# Mutating a minibinder against a Veillonella DUF1292 domain-containing protein

Target sequence: MATDAILDFYDALDFEIIDFDGYDTLFVELLDDGTYATVSDDDGHMPDTLDTPIVFNVYDDTDSFQWSVSLNDSHQLQALLEEHTSTEDFLNALQMIRTENIENYQ

Starting binder sequence: SKKEEIEILKNKFLEVLEKIKGKKLSDKETIRLAATLAAIYKNFRKEGYKKVSKKKAFQILQYYAEKEGVKGNFDLLHKLFLKFVKQ

Computed backbone of the complex, before any changes:
């Protein structure tokens, strides 16, 4: 139902489901050096709907947290991935959103 | 408003972060920083400010620590901040 829609949406974006600290977590590899990301809601769980706010979390190859950015919903993430086909451009777009979220109080 | 709450919290974090501008923190100093910033966030919540989640609060503090040139173990800071705000 809602879970199936979430899984289909993220599978189409090349996310995998992994066990992360005992929770099913949306996971994607970002760079060849082992940098990866997870996606969750504000409580660290799988988003219940595609319209709920999400957090994009970046980790290095030693599972060390690097930074995170909040997005309005899963649709915003999809749009960013579709607009920026290189990982570098995508990550730069996320850094711009991160800056705007903080400096422009969004 | 959420904008006002972010500005208030940002300024409270900056009062601490400006004092350690450019410093490379040991793990001990990182633990102390996490406790201080978590106490600030908990008091912010007690004052009735509820529009900034703990995860958003960490995004704010990390951003400004980076801008102030603070170096250190941000993974440790992240884990301990989130742990300490629960207490």
């Amino acid at each position: 139902m809602a879970t199936d829609a979430i899984l289909d949406f993220y599978d189409a974006l090349d996310f995998e489901i992994i066990d992360f600290d005992g929770y099913d977590t949306l996971f994607v590899e970002l760079l060849d050096d082992g940098t990866y990301a997870t996606v969750s809601d504000d409580d660290g769980h799988m988003p219940d709907t595609l319209d709920t706010p999400i957090v994009f979390n970046v980790y290095d190859d030693t599972d060390s947290f690097q930074w995170s950015v909040s997005l309005n919903d899963s649709h915003q993430l999809q749009a960013l991935l579709e607009e920026h086909t290189s990982t570098e451009d995508f990550l730069n777009a996320l850094q711009m959103i991160r800056t705007e979220n903080i400096e422009n109080y969004q | 408003s959420k904008k006002e709450e972010i500005e208030i919290l940002k300024n409270k974090f900056l009062e601490v972060l400006e004092k350690i501008k450019g410093k490379k923190l040991s793990d001990k100093e990182t633990i102390r920083l996490a406790a201080t910033l978590a106490a600030i966030y908990k008091n912010f919540r007690k004052e009735g400010y509820k529009k900034v989640s703990k995860k958003k609060a960490f995004q704010i503090l990390q951003y400004y620590a980076e801008k102030e040139g603070v170096k250190g173990n941000f993974d440790l800071l992240h884990k301990l901040f989130l742990k300490f705000v629960k207490q």

All structures and binding outcomes described here were computed from modeled complexes, not measured.

## 1. Y63E and L76E

Binder Y63, on helix 3, lay against target T99, I102 and E103 and hydrogen-bonded to E103, while L76 on helix 4 made no lasting contact. Compared with the starting parent sequence, predicted binding was far worse. The mutant could not be placed reliably on the target. Glutamate at 63 probably sacrificed ring packing and repelled E103, although L76E may have contributed.

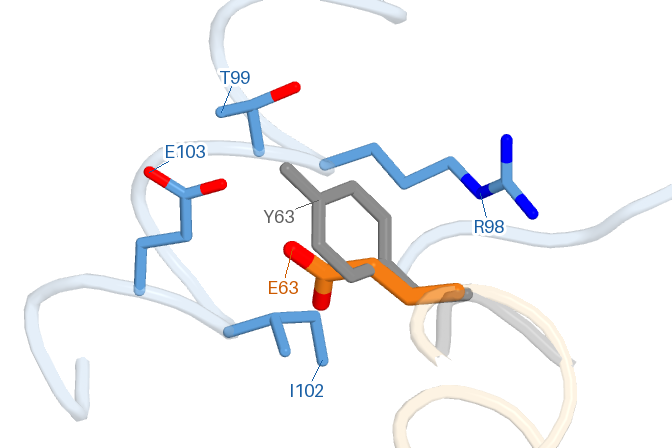
Y63E overlaid on the earlier pose near target T99, I102 and E103, with the old side chain gray, the new one orange and target residues blue. The close-ups each come from a single predicted structure, whose polar contacts are dashed; some don't hold up in repeat predictions, and the text doesn't count them.

## 2. K3Q, K12I, K56E and D75S

Binder K3 rested on target Y105, K12 had no stable contact, and K56 grazed target N101, I102 and Q106. Binder D75 touched target S64 and F65, hydrogen-bonding to the latter's backbone. For these mutations, the model expected binding to rise, and the mutant became the parent sequence.

Q3 added a hydrogen bond to the Y105 backbone and packing against target Q106, although binder K10 lost its bond to Y105. S75 kept the aspartate's contacts, E56 brushed target S70, and I12 stayed off the interface. No single mutation could be credited.

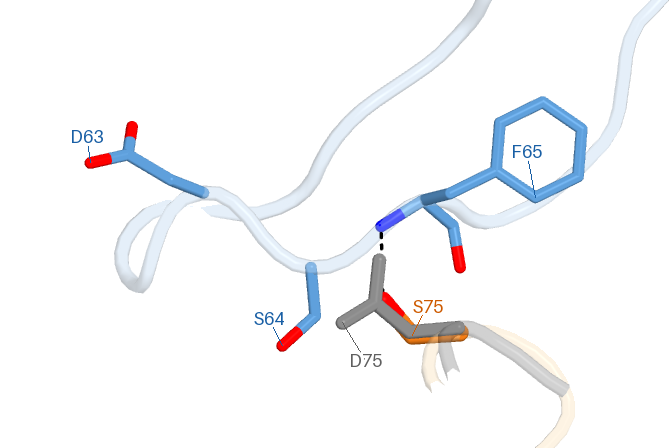
D75S beside target D63, S64 and F65.

## 3. E7V and Q59L

Binder E7 hydrogen-bonded to target Y105, while Q59 lay along target strand residues S68 and V69 and hydrogen-bonded to S68 and S70. For this variant, the predicted strength of binding shrank sharply, and the parent sequence was kept. No dependable complex emerged, plausibly because valine and leucine side chains cannot form those hydrogen bonds.

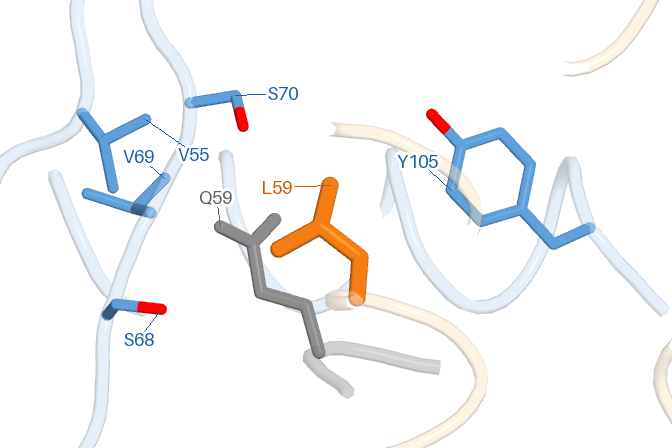
Q59L beside target S68, V69 and S70.

## 4. F58K and H78N

Binder F58 on helix 3 and H78 on helix 4 both leaned on target F65. Following these mutations, the binder was predicted to bind far more weakly, so both were discarded. Its position became uncertain. Removing both rings probably deprived F65 of the surface it had nestled against.

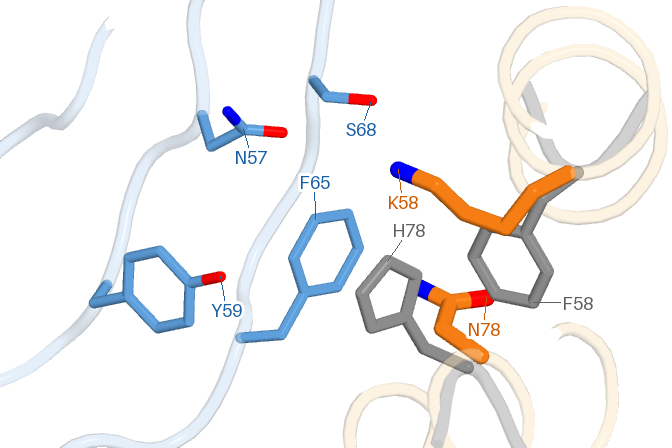
F58K and H78N overlaid on the earlier pose near target Y59 and F65.

## 5. Q3Y, E7K, F58Y and K67Y

Binder Q3 and E7 hydrogen-bonded to target Y105, F58 touched target F65, and K67 formed a salt bridge with target E103. Against the parent sequence, the mutant was predicted to be far worse and was dropped. No trustworthy arrangement was found. With several contact patches altered together, the cause remained unresolved.

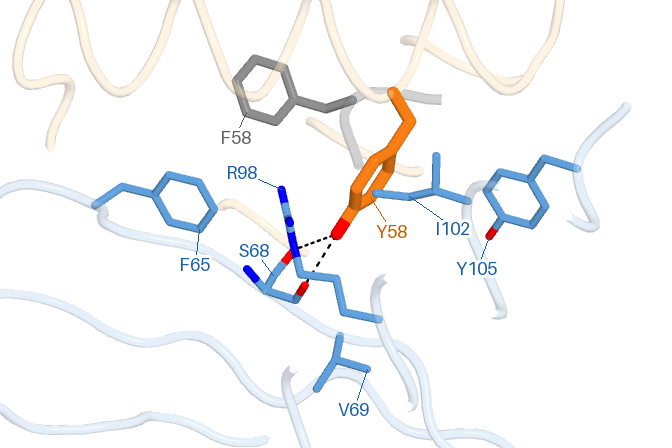
F58Y with target residues including F65 and S68.

## 6. E7F, Q59G, Q62F and Y64K

Binder E7 hydrogen-bonded to target Y105, and Q59 to target S68 and S70. Binder Q62 bonded to the target Q66 backbone and touched W67, while Y64 met target I102. For this set, the model expected binding to fall steeply, and the parent sequence stood. The mutant had no well-defined placement. Lost hydrogen bonds, lost ring packing and a helix-weakening glycine were all plausible causes.

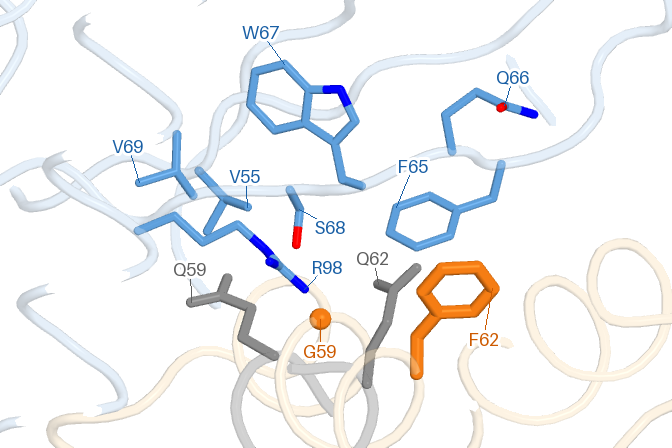
Q59G and Q62F near target Q66, W67, S68 and V69.

## 7. K55E

Binder K55, on helix 3, lay against target D42 and V55. For the K55E variant, the predicted strength of binding grew, and the mutation joined the parent sequence. E55 kept only the V55 contact, but binder K54 gained a salt bridge with target D43, and binder E56 settled against target S70. The benefit may therefore have come through better placement of neighboring side chains.

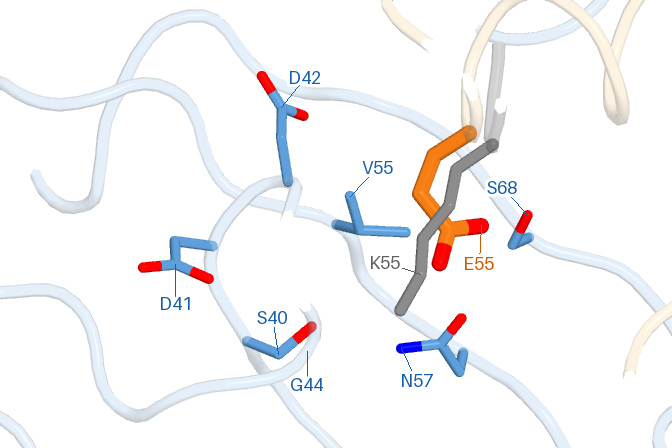
K55E near target D42 and V55.

## 8. Y63I and Y64D

Both binder tyrosines touched target I102, and Y63 also engaged target T99 and E103. Following these mutations, the binder was predicted to bind more weakly, and neither was kept. I63 reached target R98 and I102 but lacked the E103 hydrogen bond, D64 made no lasting contact, and binder K54 lost its salt bridge. New contacts from binder I6 and Q62 apparently could not compensate.

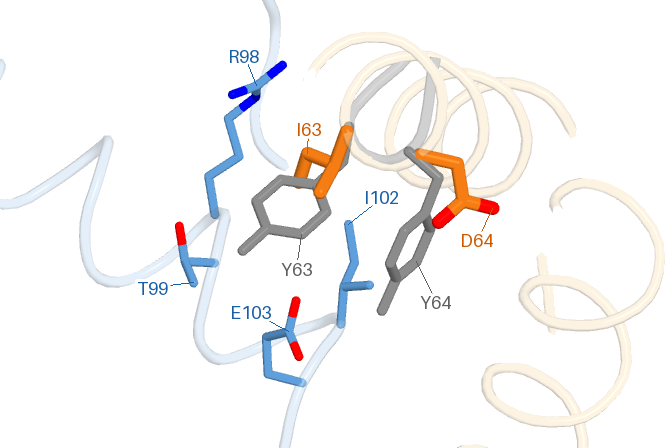
Y63I and Y64D facing target R98, T99, I102 and E103.

## 9. Q3E, K54P, Y63F and H78R

Binder Q3 touched target Y105, K54 paired with target D43, Y63 hydrogen-bonded to target E103, and H78 met target F65. Relative to the parent sequence, predicted binding was worse, and the mutant was set aside. F63 and R78 preserved packing, but the hydrogen bond and salt bridge vanished, and E3 only skimmed target N104 and Q106. Packing alone seemed insufficient, though no mutation was isolated.

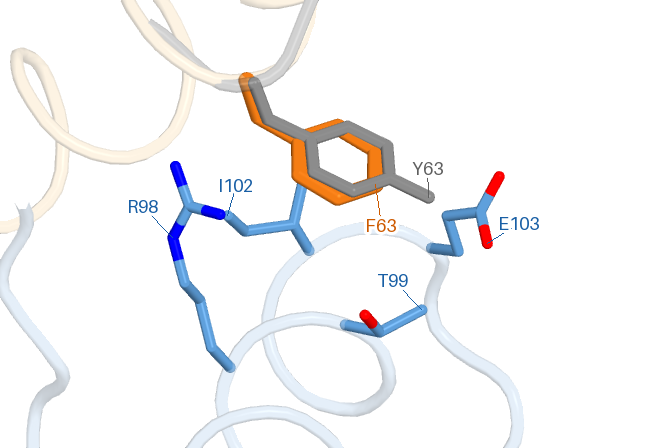
Y63F facing target T99, I102 and E103.

## 10. K23L and K71E

These lysines sat in binder loops without persistent target contacts. For the pair, the model expected binding to rise, and both mutations entered the parent sequence. Neither new residue engaged the target, so contacts did not explain the gain. Reduced positive charge was not an obvious advantage against this acidic target either.

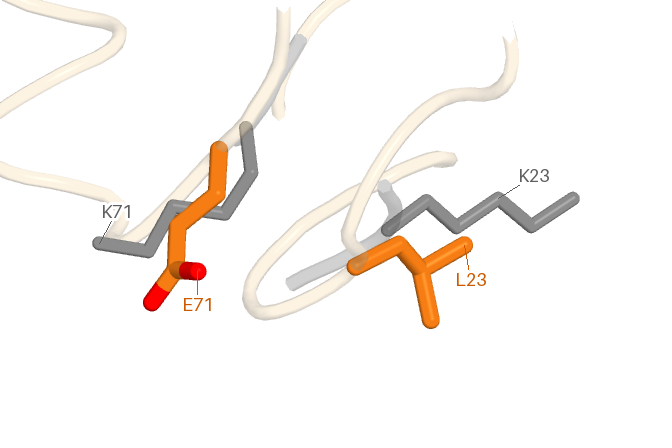
K23L and K71E, with no target residue close enough to draw.

## 11. R32E and L80E

Binder R32 on helix 2 and L80 on helix 4 also lacked stable target contacts. For this variant, the computed strength of binding grew, making it the parent sequence. Both glutamates stayed off the interface, while binder S75 gained a hydrogen bond to target S64. A small adjustment of helix 4 was one possible explanation.

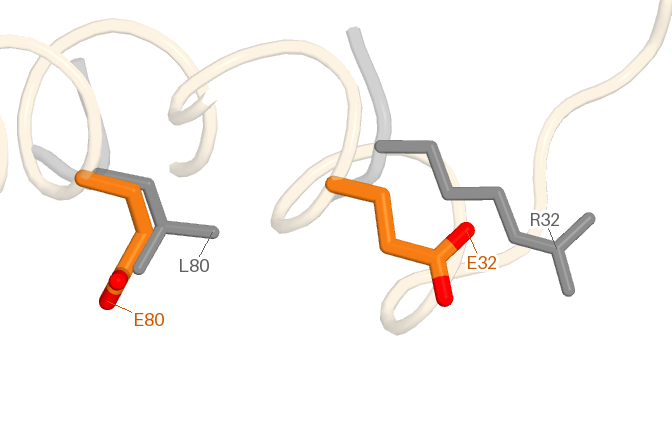
R32E and L80E, with no target residue near enough to show.

## 12. K19E and E56K

Binder K19 on helix 1 had no regular target partner, and E56 lightly touched target S70. Following these mutations, the binder was expected to bind much more weakly, so the parent sequence remained. E19 stayed unengaged, K56 grazed target N101 and Q106, and binder S75 lost its bond to target S64. These modest contact changes did not fully explain so large a decline.

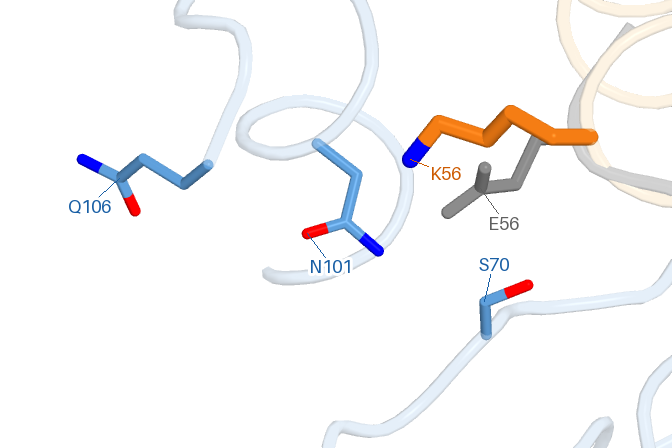
E56K with target S70, N101 and Q106.

## 13. I6K

Binder I6, on helix 1, made only glancing contact with target N101 and I102. Compared with the parent sequence, I6K was predicted to be worse and was rejected. K6 did form a hydrogen bond to the N101 backbone, but the cost of partly shielding its charge from water may have outweighed that gain.

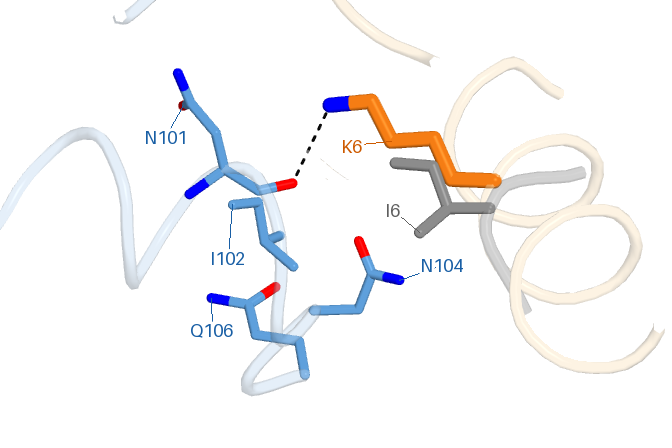
I6K near target N101 and I102.

## 14. E56D

Binder E56, on helix 3, just reached target S70. For E56D, the model expected binding to fall, and glutamate was retained. D56 hydrogen-bonded to S70, but the bond between binder S75 and target S64 disappeared. Because charge was unchanged, side-chain length or glutamate's greater preference for helices probably mattered.

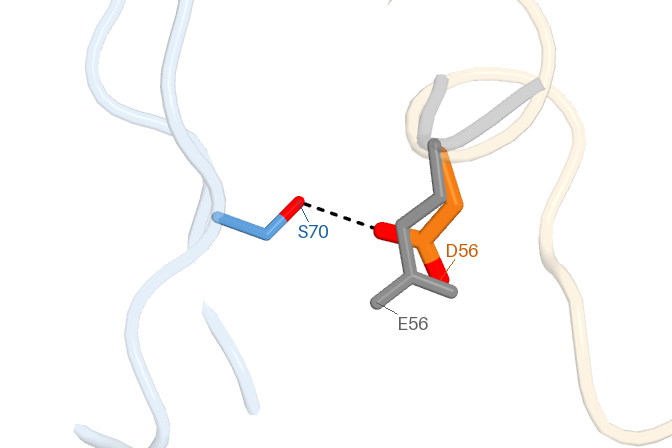
E56D beside target S70.

## 15. E56T and I60L

Binder E56 skimmed target S70, and I60 pressed against target I102. For this variant, the predicted strength of binding shrank greatly, and it was abandoned. Both replacements kept similar contacts, while binder E55 gained contact with target D42 and S75 lost its bond to target S64. Altered branching may have disturbed helix 3 or its fit, but contacts alone explained little.

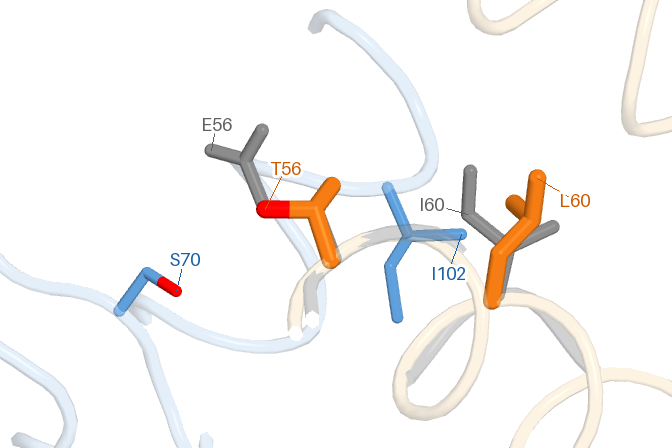
E56T and I60L with target S70 and I102.

## 16. K2E and E56K

Binder K2 on helix 1 had no lasting target contact, while E56 brushed target S70. Following these mutations, the binder was predicted to bind more weakly, leaving the parent sequence unchanged. E2 remained unengaged, K56 rested against S70, and binder S75 again lost its bond to target S64. Both E56K mutants thus pointed to a preference for glutamate, although neither tested that mutation alone.

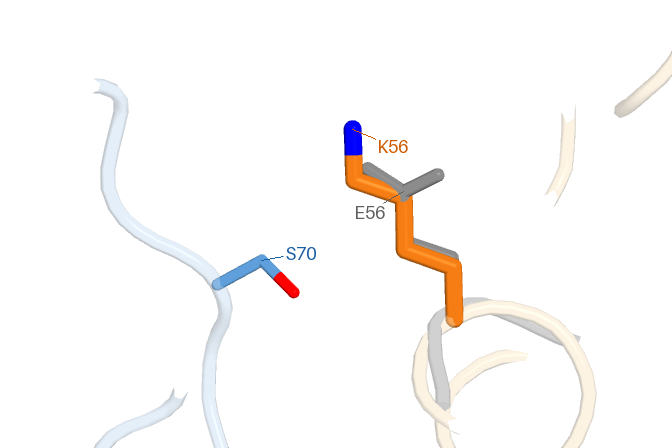
E56K beside target S70.

## 17. Y63H and H78M

Binder Y63 covered target T99, I102 and E103, and H78 touched target F65. Against the parent sequence, predicted binding was far worse, and neither mutation was adopted. The complex could not be modeled with confidence. The smaller histidine may have failed to span the tyrosine's site, while methionine removed a ring beside F65.

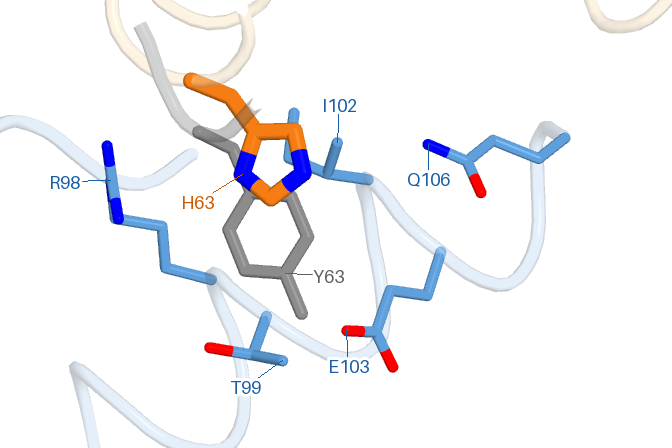
Y63H near target T99, I102 and E103.

## 18. S75R

Binder S75 fitted against target S64 and F65, hydrogen-bonding to S64 and the F65 backbone. For S75R, the model expected binding to fall sharply, so serine stayed. R75 instead met target F20 and Y59 and formed a salt bridge with target D21. Binder Q59 lost its bond to target S68, and K67 its bridge to target E103. Arginine was probably too large for a site that had accommodated aspartate and serine, and shifted the binder.

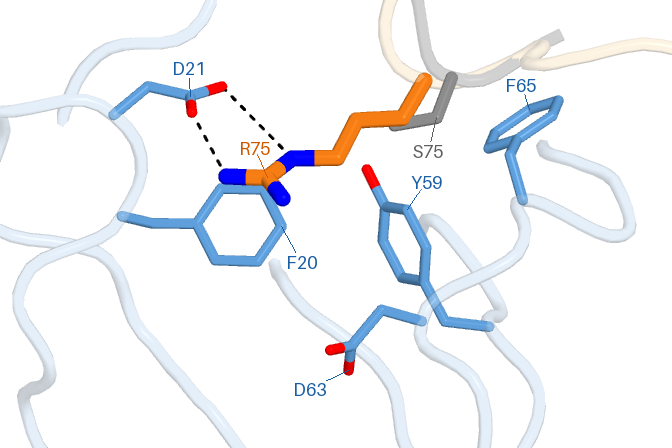
S75R with the old binder overlaid on the new pose, near target F20, D21, Y59 and F65.

## 19. I6M, E56A, I60K and Q62N

Binder I6 grazed target N101 and I102, E56 brushed target S70, I60 rested on I102, and Q62 bonded to the target Q66 backbone. For this variant, the predicted strength of binding shrank severely, and it was discarded. No reliable binding geometry emerged. A charge beside I102 and a shorter amide at binder position 62 were plausible contributors.

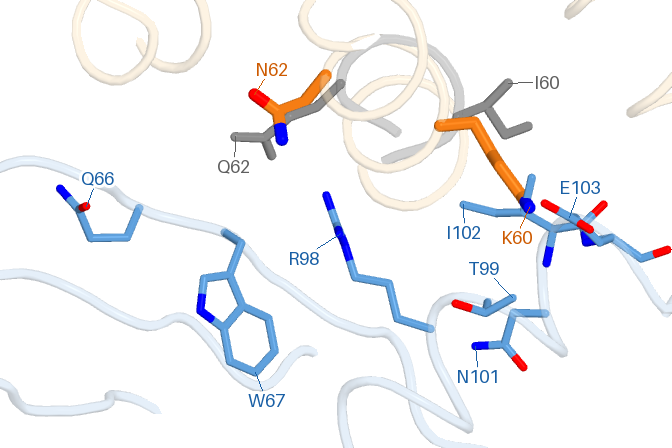
I60K and Q62N overlaid on the earlier pose near target Q66, W67 and I102.

## The final design and what the predictions favored

The best design was mutant 11: SKQEEIEILKNIFLEVLEKIKGLKLSDKETIELAATLAAIYKNFRKEGYKKVSKEEAFQILQYYAEKEGVEGNFSLLHKEFLKFVKQ

It carried K3Q, K12I, K23L, R32E, K55E, K56E, K71E, D75S and L80E. Its interface was modeled confidently, and its predicted binding was far better than that of the starting sequence.

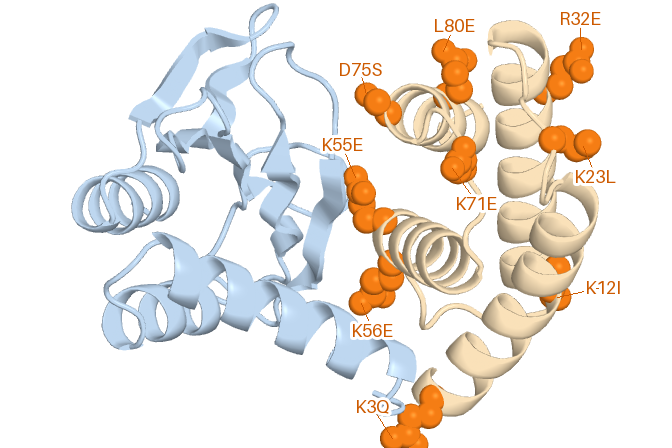
The final complex, with the target pale blue, the binder pale orange and side chains differing from the start as orange spheres.

The predictions favored an interface centered on binder helix 3. Rings at binder positions 58 and 78 met target F65, while binder I60, Y63 and Y64 gathered around target I102. Glutamines at 59 and 62 hydrogen-bonded to the target strand, and Q3 to the target Y105 backbone. Binder K54, E66 and K67 paired with target D43, R98 and E103, respectively. Most of these preferences were inferred from contacts or combined mutations.

Single mutations gave clearer support for binder glutamate at 55 and 56, isoleucine over lysine at 6, and a small polar residue over arginine at 75. The predictions argued against removing the interface rings, replacing the strand-facing glutamines, or placing charges beside target I102.